# Fitting a helical minibinder to a Chitinophaga DUF4843 protein

A surface that mixes greasy side chains, exposed backbone and charge poses a chemical problem: covering it strips water from polar and nonpolar groups alike, and a binder has to make that exchange worthwhile. The site considered here, on a DUF4843 domain-containing protein from Chitinophaga, was such a surface, made of a short helix, parts of strands and several loops.

Target sequence: MKVNFLFLLLCILAVSSCRRSDNKKDCAGIICDYSGMDFRFRLVDAAGKNLVYGPDARIQVENISLSYNDIKFELKSSPDSAKASAYISTSVQQVLSVMQMRPDTKEFTVPVVMKINTAGVESSYLLTIKYGLNCCGYSLLGLYMDKAGTFYKPVNDSISPYLINIPIGL

Starting binder, a 65-residue minibinder: DIERRMRELEPEIAALNQRLAQLFRQYQQSQDPRQREEIQRQMNQTVMQLFRAKREYNDLKEELQ

Computed backbone of the complex, before any changes:
Amino acid sequence: MKVNFLFLLLCILAVSSCRRSDNKKDCAGIICDYSGMDFRFRLVDAAGKNLVYGPDARIQVENISLSYNDIKFELKSSPDSAKASAYISTSVQQVLSVMQMRPDTKEFTVPVVMKINTAGVESSYLLTIKYGLNCCGYSLLGLYMDKAGTFYKPVNDSISPYLINIPIGL
Amino acid sequence: DIERRMRELEPEIAALNQRLAQLFRQYQQSQDPRQREEIQRQMNQTVMQLFRAKREYNDLKEELQ
């Protein structure tokens, strides 16, 4: 007749508190050479051709600017910038100097204005760049362009550099 | 103790944020290329420390849940 319901309940609670730590081992042996919030991208036309590097280039990197408020980001060309596979590289980590983030923030966005000046005509785009927590800090997840809902993910599905193709209508 | 370590990390993260803001202000005021490069190196180091601390904090928080 005496059913030990309290003992059974305690066993259930103990089992629940034992499930942990598998995600911590996912970071074991990872070497972090991360330099901050990297942002690497190509500007492409509707056919996917690189507009900055290679045979279809129509934009010079010197005529592109990225900014967040008064912070202007330094843009660099990838190695082998003569190739159509080349990309623009920067870091947006300076925004951390003005952002308020709680210790438990896992994901956040960086609103960046991109301006392209070609032949005296200036085009302006809002890039909402998304970062998420991983083993080495925060990594690039993707971006939204302007207020449209299209989310552009990195095209490289394995290892750095994480690279996004941004379609530009010139 | 998970909660104790999280409470230790909170002021460490706040100090790293404060240091990063200070380094950025120095960077904005400097026009010497060598000084700017050194400040950027210190900012990168501070960002790496900050991200490592935030990763530990979030791992502990998930373990607590």

All structures and effects came from computation, and none was measured by experiment. In each round, swaps were made in the binder, starting from the best design so far.

## The flanks of the interface

Round 1 combined A21->P and Y57->G. This variant may well bind far less tightly than the starting design. Binder A21 had only grazed the target's S97, while Y57 had rested against the target's P103 and D104. The variant had no reliable pose, so its contacts were unknown. Proline and glycine both tend to destabilize helices, and glycine also removed the ring, so either swap could have been responsible.

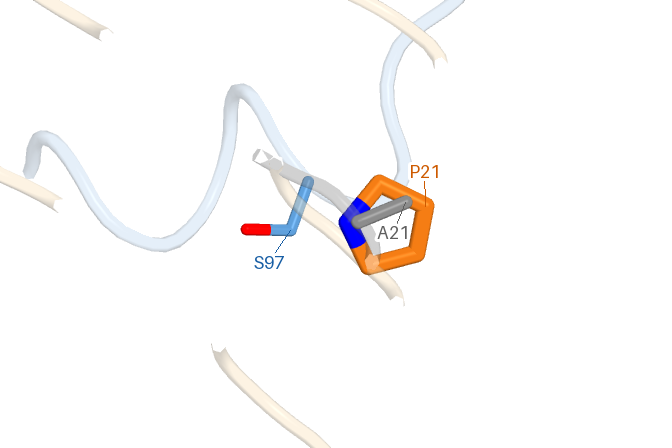
A21->P near target S97, overlaid on the earlier pose, with the old side chain gray, the new one orange and the target blue. Each close-up shows one of several predicted models, with close polar atoms joined by dashes; the text goes by what most predictions agree on, which may be fewer bonds.

Round 2 paired F24->M with E62->M, and the variant behaved in the model as a severely compromised binder. F24 had packed against the target's I71, Q94 and S97, and E62 had formed a salt bridge with the target's K106. No dependable complex emerged. Methionine offers neither a flat ring nor a negative charge, so both interactions may have suffered.

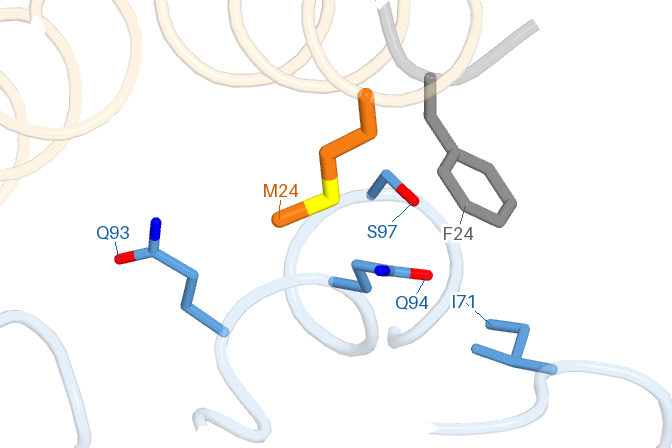
F24->M with target I71, Q93, Q94 and S97.

Round 3 tried Q40->G and E62->L. The binder's predicted hold on the target was much weaker, and its placement was uncertain. Q40 had made no steady contact, though glycine there could have loosened helix 2. Leucine at 62 could not replace the charge pairing with target K106.

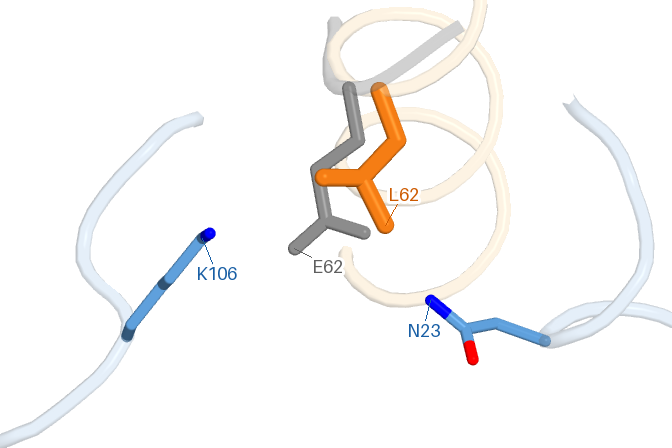
E62->L near target N23 and K106, overlaid on the earlier pose.

Round 4 introduced I13->M and A21->E. Computationally, this binder compared very unfavorably with the best design so far. I13 had packed on target P103, and A21 had sat at the edge of target S97. Both replacements were longer and might have crowded the interface, but without a trustworthy pose that remained a guess.

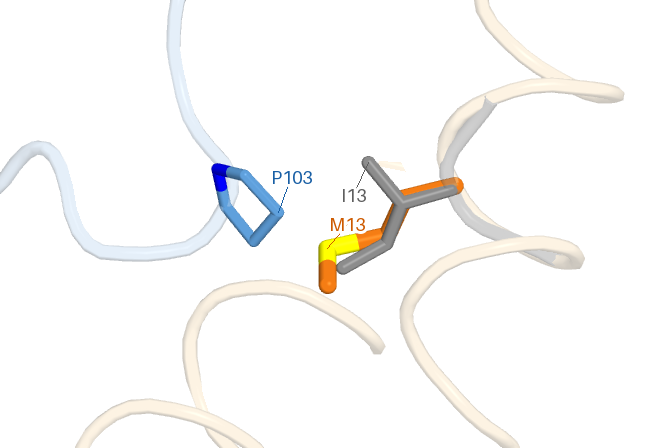
I13->M beside target P103, overlaid on the earlier pose.

## The middle of helix 2 and the periphery

Round 5 made M48->V and F51->N. The complex was predicted to be far less tight, and had no well-defined arrangement. M48 had merely brushed target Y34, whereas F51 had nestled among the target's Y34, M37, L96, G137 and Y138. A small polar amide would fill that largely hydrophobic patch poorly, making F51->N the likelier cause, though it was not tested alone.

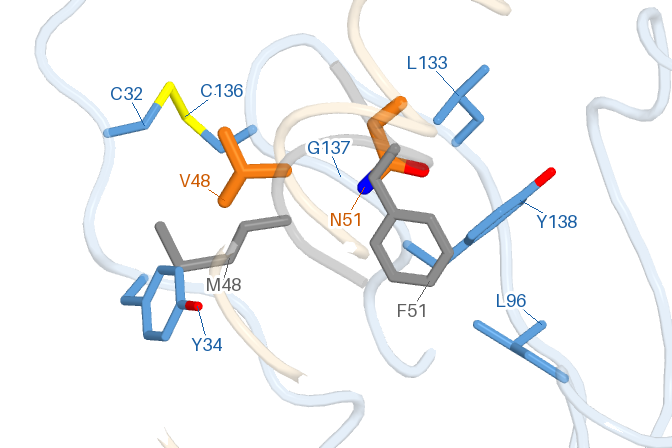
F51->N and M48->V with target residues including Y34, L96, G137 and Y138.

Round 6 brought M48->Q and K61->D, for which we would expect binding about on par with the best design so far. Q48 skimmed target Y34 just as methionine had. D61 lost the lysine's packing and salt bridge with target D104, which suggested that this charge pair was dispensable. Neither swap was kept.

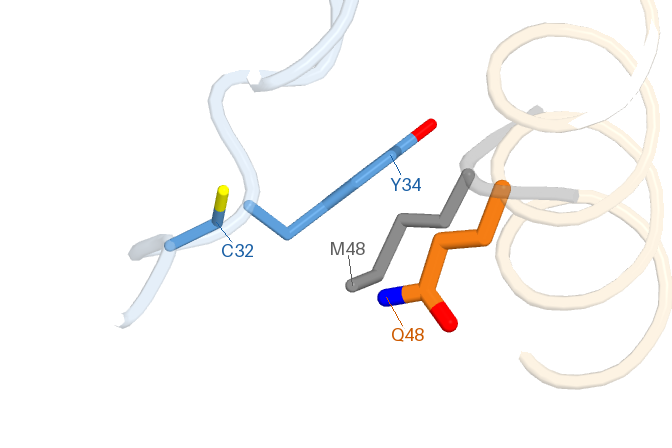
M48->Q near target C32 and Y34.

Round 7 tested A14->R and R36->K. This variant may well bind about as tightly as the best design so far. Neither position touched the target steadily before or after, which probably explained the indifference. The starting design stayed in place.

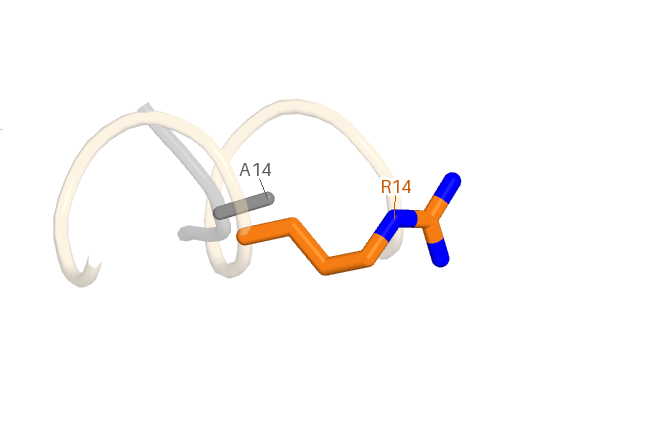
A14->R, with no target residue close enough to be drawn.

Round 8 combined E10->H and Y57->L, giving what was modelled as a badly compromised binder with no credible pose. E10 had lain at the fringe of target P103, while Y57 had covered P103 and D104. Aromatic rings pack well against proline, and leucine, although comfortable in a helix, lacks that flat face. Together with round 1, this hinted that the ring mattered, although a second swap clouded each case.

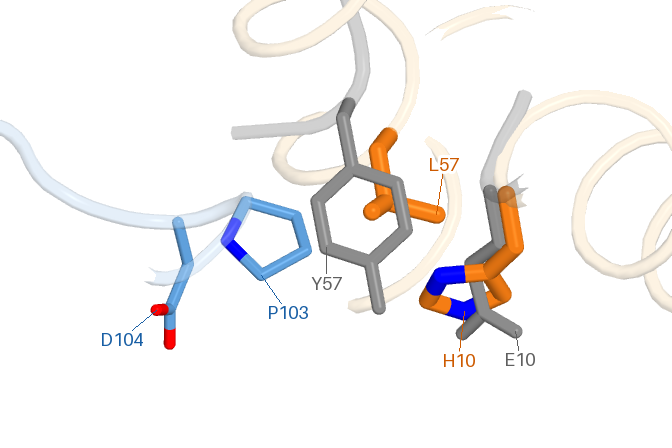
Y57->L and E10->H with target P103 and D104.

Round 9 paired F51->E with K54->G. The computed hold on the target was far weaker, and the binder could not be placed with confidence. Glutamate put a charge where F51 had met target Y34, L96 and Y138, and burying an unpaired charge is costly. Glycine removed the K54 side chain, which had packed on target Y138 and hydrogen-bonded to the backbone of target R102 and P103.

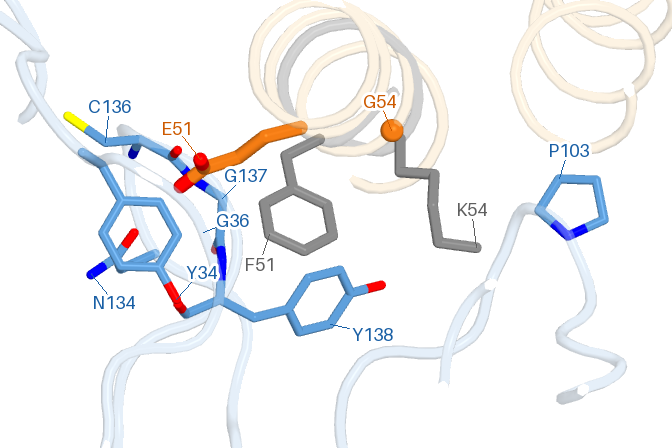
F51->E and K54->G overlaid on the earlier pose, with target residues including Y34, P103, G137 and Y138.

## The loop-facing end of the binder

Round 10 made K54->G and E62->V. Computationally, the variant bound very unfavorably beside the best design so far, with no settled pose. It gave up both the side chain that reached the target's R102 and P103 and the acid that paired with target K106. Glycine and valine are also poorer helix formers than the residues they replaced.

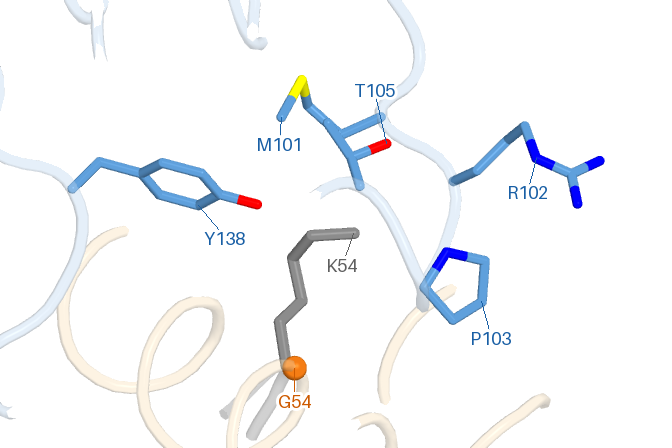
K54->G with target M101, R102, P103, T105 and Y138.

Round 11 tried E10->S and E62->L. The complex was predicted to be much less tight, and its geometry was unresolved. Since E10 had hardly reached target P103, suspicion fell on the loss of the salt bridge to target K106. Every variant with a nonpolar residue at 62 had fared badly, each alongside a different second swap.

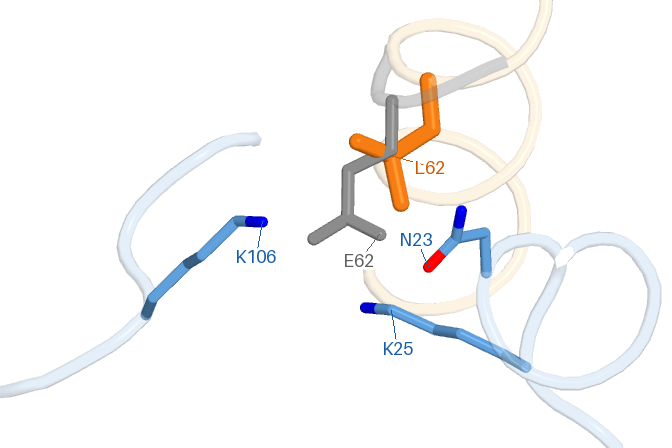
E62->L with target N23, K25 and K106.

Round 12 introduced I13->V and E62->D, and here we would expect stronger binding than in the best design so far. Each swap shortened a side chain while preserving its chemistry: V13 still packed on target P103, and D62 still paired with target K106. Binder N17 gained packing on target Q100 and a hydrogen bond to the backbone of target M101, and binder M48 settled against target Y34, while binder K61 stopped packing on target D104. The shorter residues may have allowed a closer seating, though their contributions could not be separated. Both were carried forward.

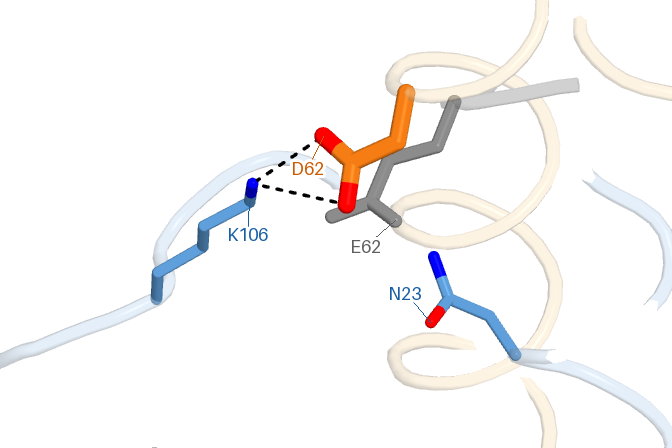
E62->D with target N23 and K106.

Round 13 combined K54->I and R55->L. This variant may well bind far more tightly than the round 12 design. K54 had packed on the target's M101 and Y138 and hydrogen-bonded to the backbone of R102; I54 packed on target P103 instead. R55 had packed on target C135 and bonded to its backbone; L55 lay against target L133. Binder F24 also gained contact with target V98.

Long charged side chains are expensive to immobilize and strip of water, so compact hydrophobic ones plausibly repaid the lost hydrogen bonds. Unlike glycine, isoleucine also kept bulk at 54. The credit belonged to the pair, and both swaps were kept.

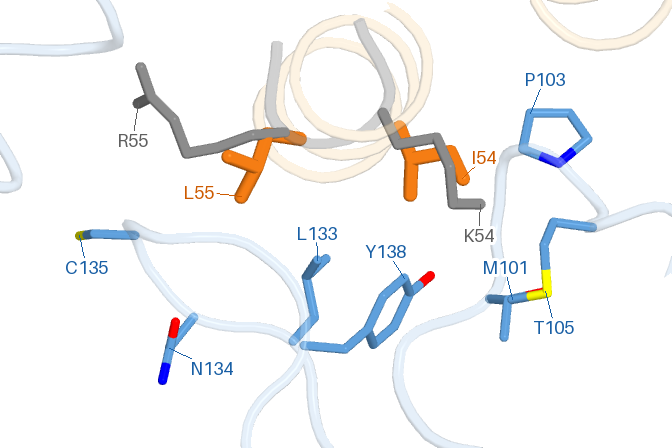
K54->I and R55->L with target residues including M101, P103, L133, C135 and Y138.

## The rim and the hydrophobic core

Round 14 tested E10->R and Q40->E, which behaved computationally as a compromised binder relative to the round 13 design. R10 remained marginal to target P103. Q40 had by now been grazing target Q94, and E40 formed a salt bridge with target K76. Binder Y27 gained a hydrogen bond and packing with target E74, and binder N17 packed on target M101. However, binder V47 and F51 both left target Y34, and binder N58 stopped packing on target D104. The new rim contacts apparently did not make up for those losses, and the swaps were dropped.

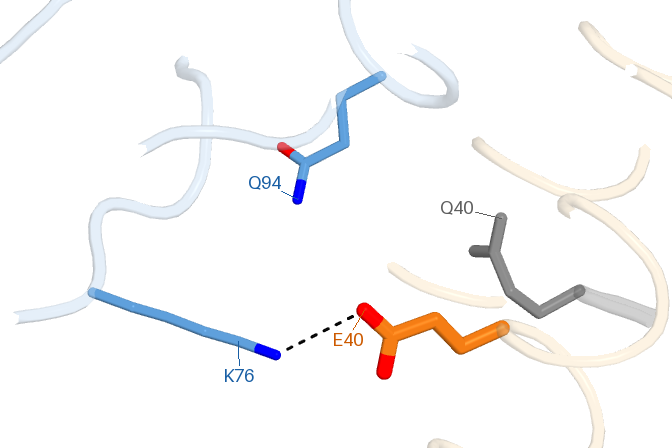
Q40->E with target K76 and Q94.

Round 15 made F24->E and F51->Y. The modelled hold was much weaker, and the pose shifted. F24 had spanned the target's I71, Q94, S97 and V98, but E24 retained only S97. Y51 kept the target's G137 and Y138 while losing Y34 and L96. Binder V47 also left target Y34, and binder N58 lost target L133 and its hydrogen bond to the P103 backbone. Both swaps added polarity to largely nonpolar contacts, a likely reason for the decline, and neither was retained.

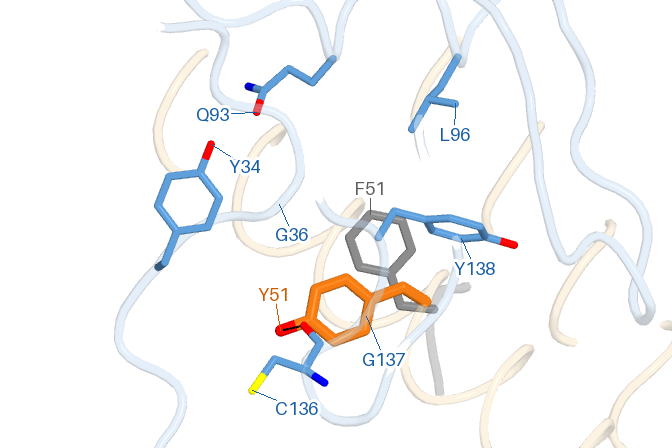
F51->Y with target residues including Y34, L96, G137 and Y138.

Round 16 paired L50->F with I54->S, and the computed binding compared very unfavorably with the best design so far. F50 extended the leucine's contact with target M101 to L96 and Y138, while S54 touched target Y138 in place of P103. Binder N17 gained a hydrogen bond to the backbone of target M99 but left Q100, binder Y27 engaged target E74, and binder V47 lost target Y34. Serine, like glycine, may have been too small for position 54, or the larger ring at 50 may have disturbed the fit.

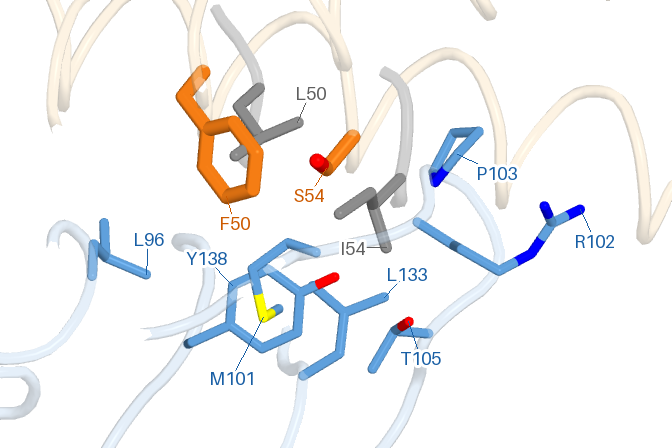
I54->S and L50->F with target residues including L96, M101, P103 and Y138.

## What the target asks of a binder

The overall best was the round 13 design, carrying I13->V, K54->I, R55->L and E62->D. It had a confidently modelled interface and was predicted to bind far better than the start.

Final sequence: DIERRMRELEPEVAALNQRLAQLFRQYQQSQDPRQREEIQRQMNQTVMQLFRAILEYNDLKDELQ

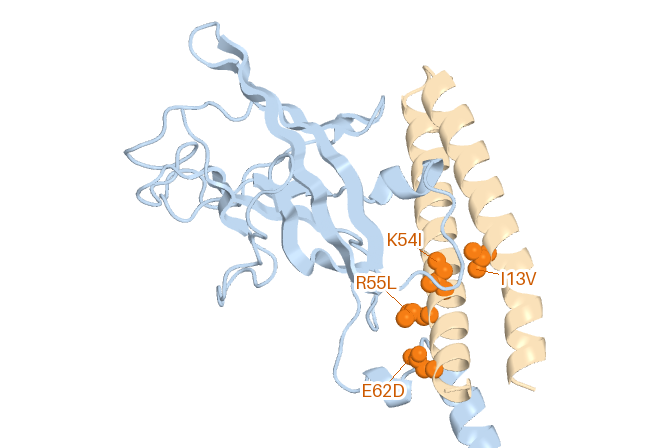
The final complex, with the target pale blue, the binder pale orange and the side chains changed from the start as orange spheres.

Because swaps came in pairs, preferences at single positions remained inferences. The predictions favored a hydrophobic core, with binder F51 against the target's Y34, L96, G137 and Y138, and binder F24 against its I71, Q94, S97 and V98, supported by binder L20, V47 and L50. They favored branched nonpolar residues at binder 54 and 55, facing target P103 and L133, with the binder's small V13 and aromatic Y57 also on P103.

Around that core, the favored design kept hydrogen bonds from binder N17, N44 and N58 to the target's M101 backbone, Q93 and P103 backbone, respectively. An acid at binder 62 facing target K106 appeared more valuable than the salt bridge from binder K61. The predictions argued against polar replacements at binder 24 and 51, tiny residues at 54, nonpolar ones at 62, glycine or proline within the helices, and rim contacts gained at the expense of packing on target Y34.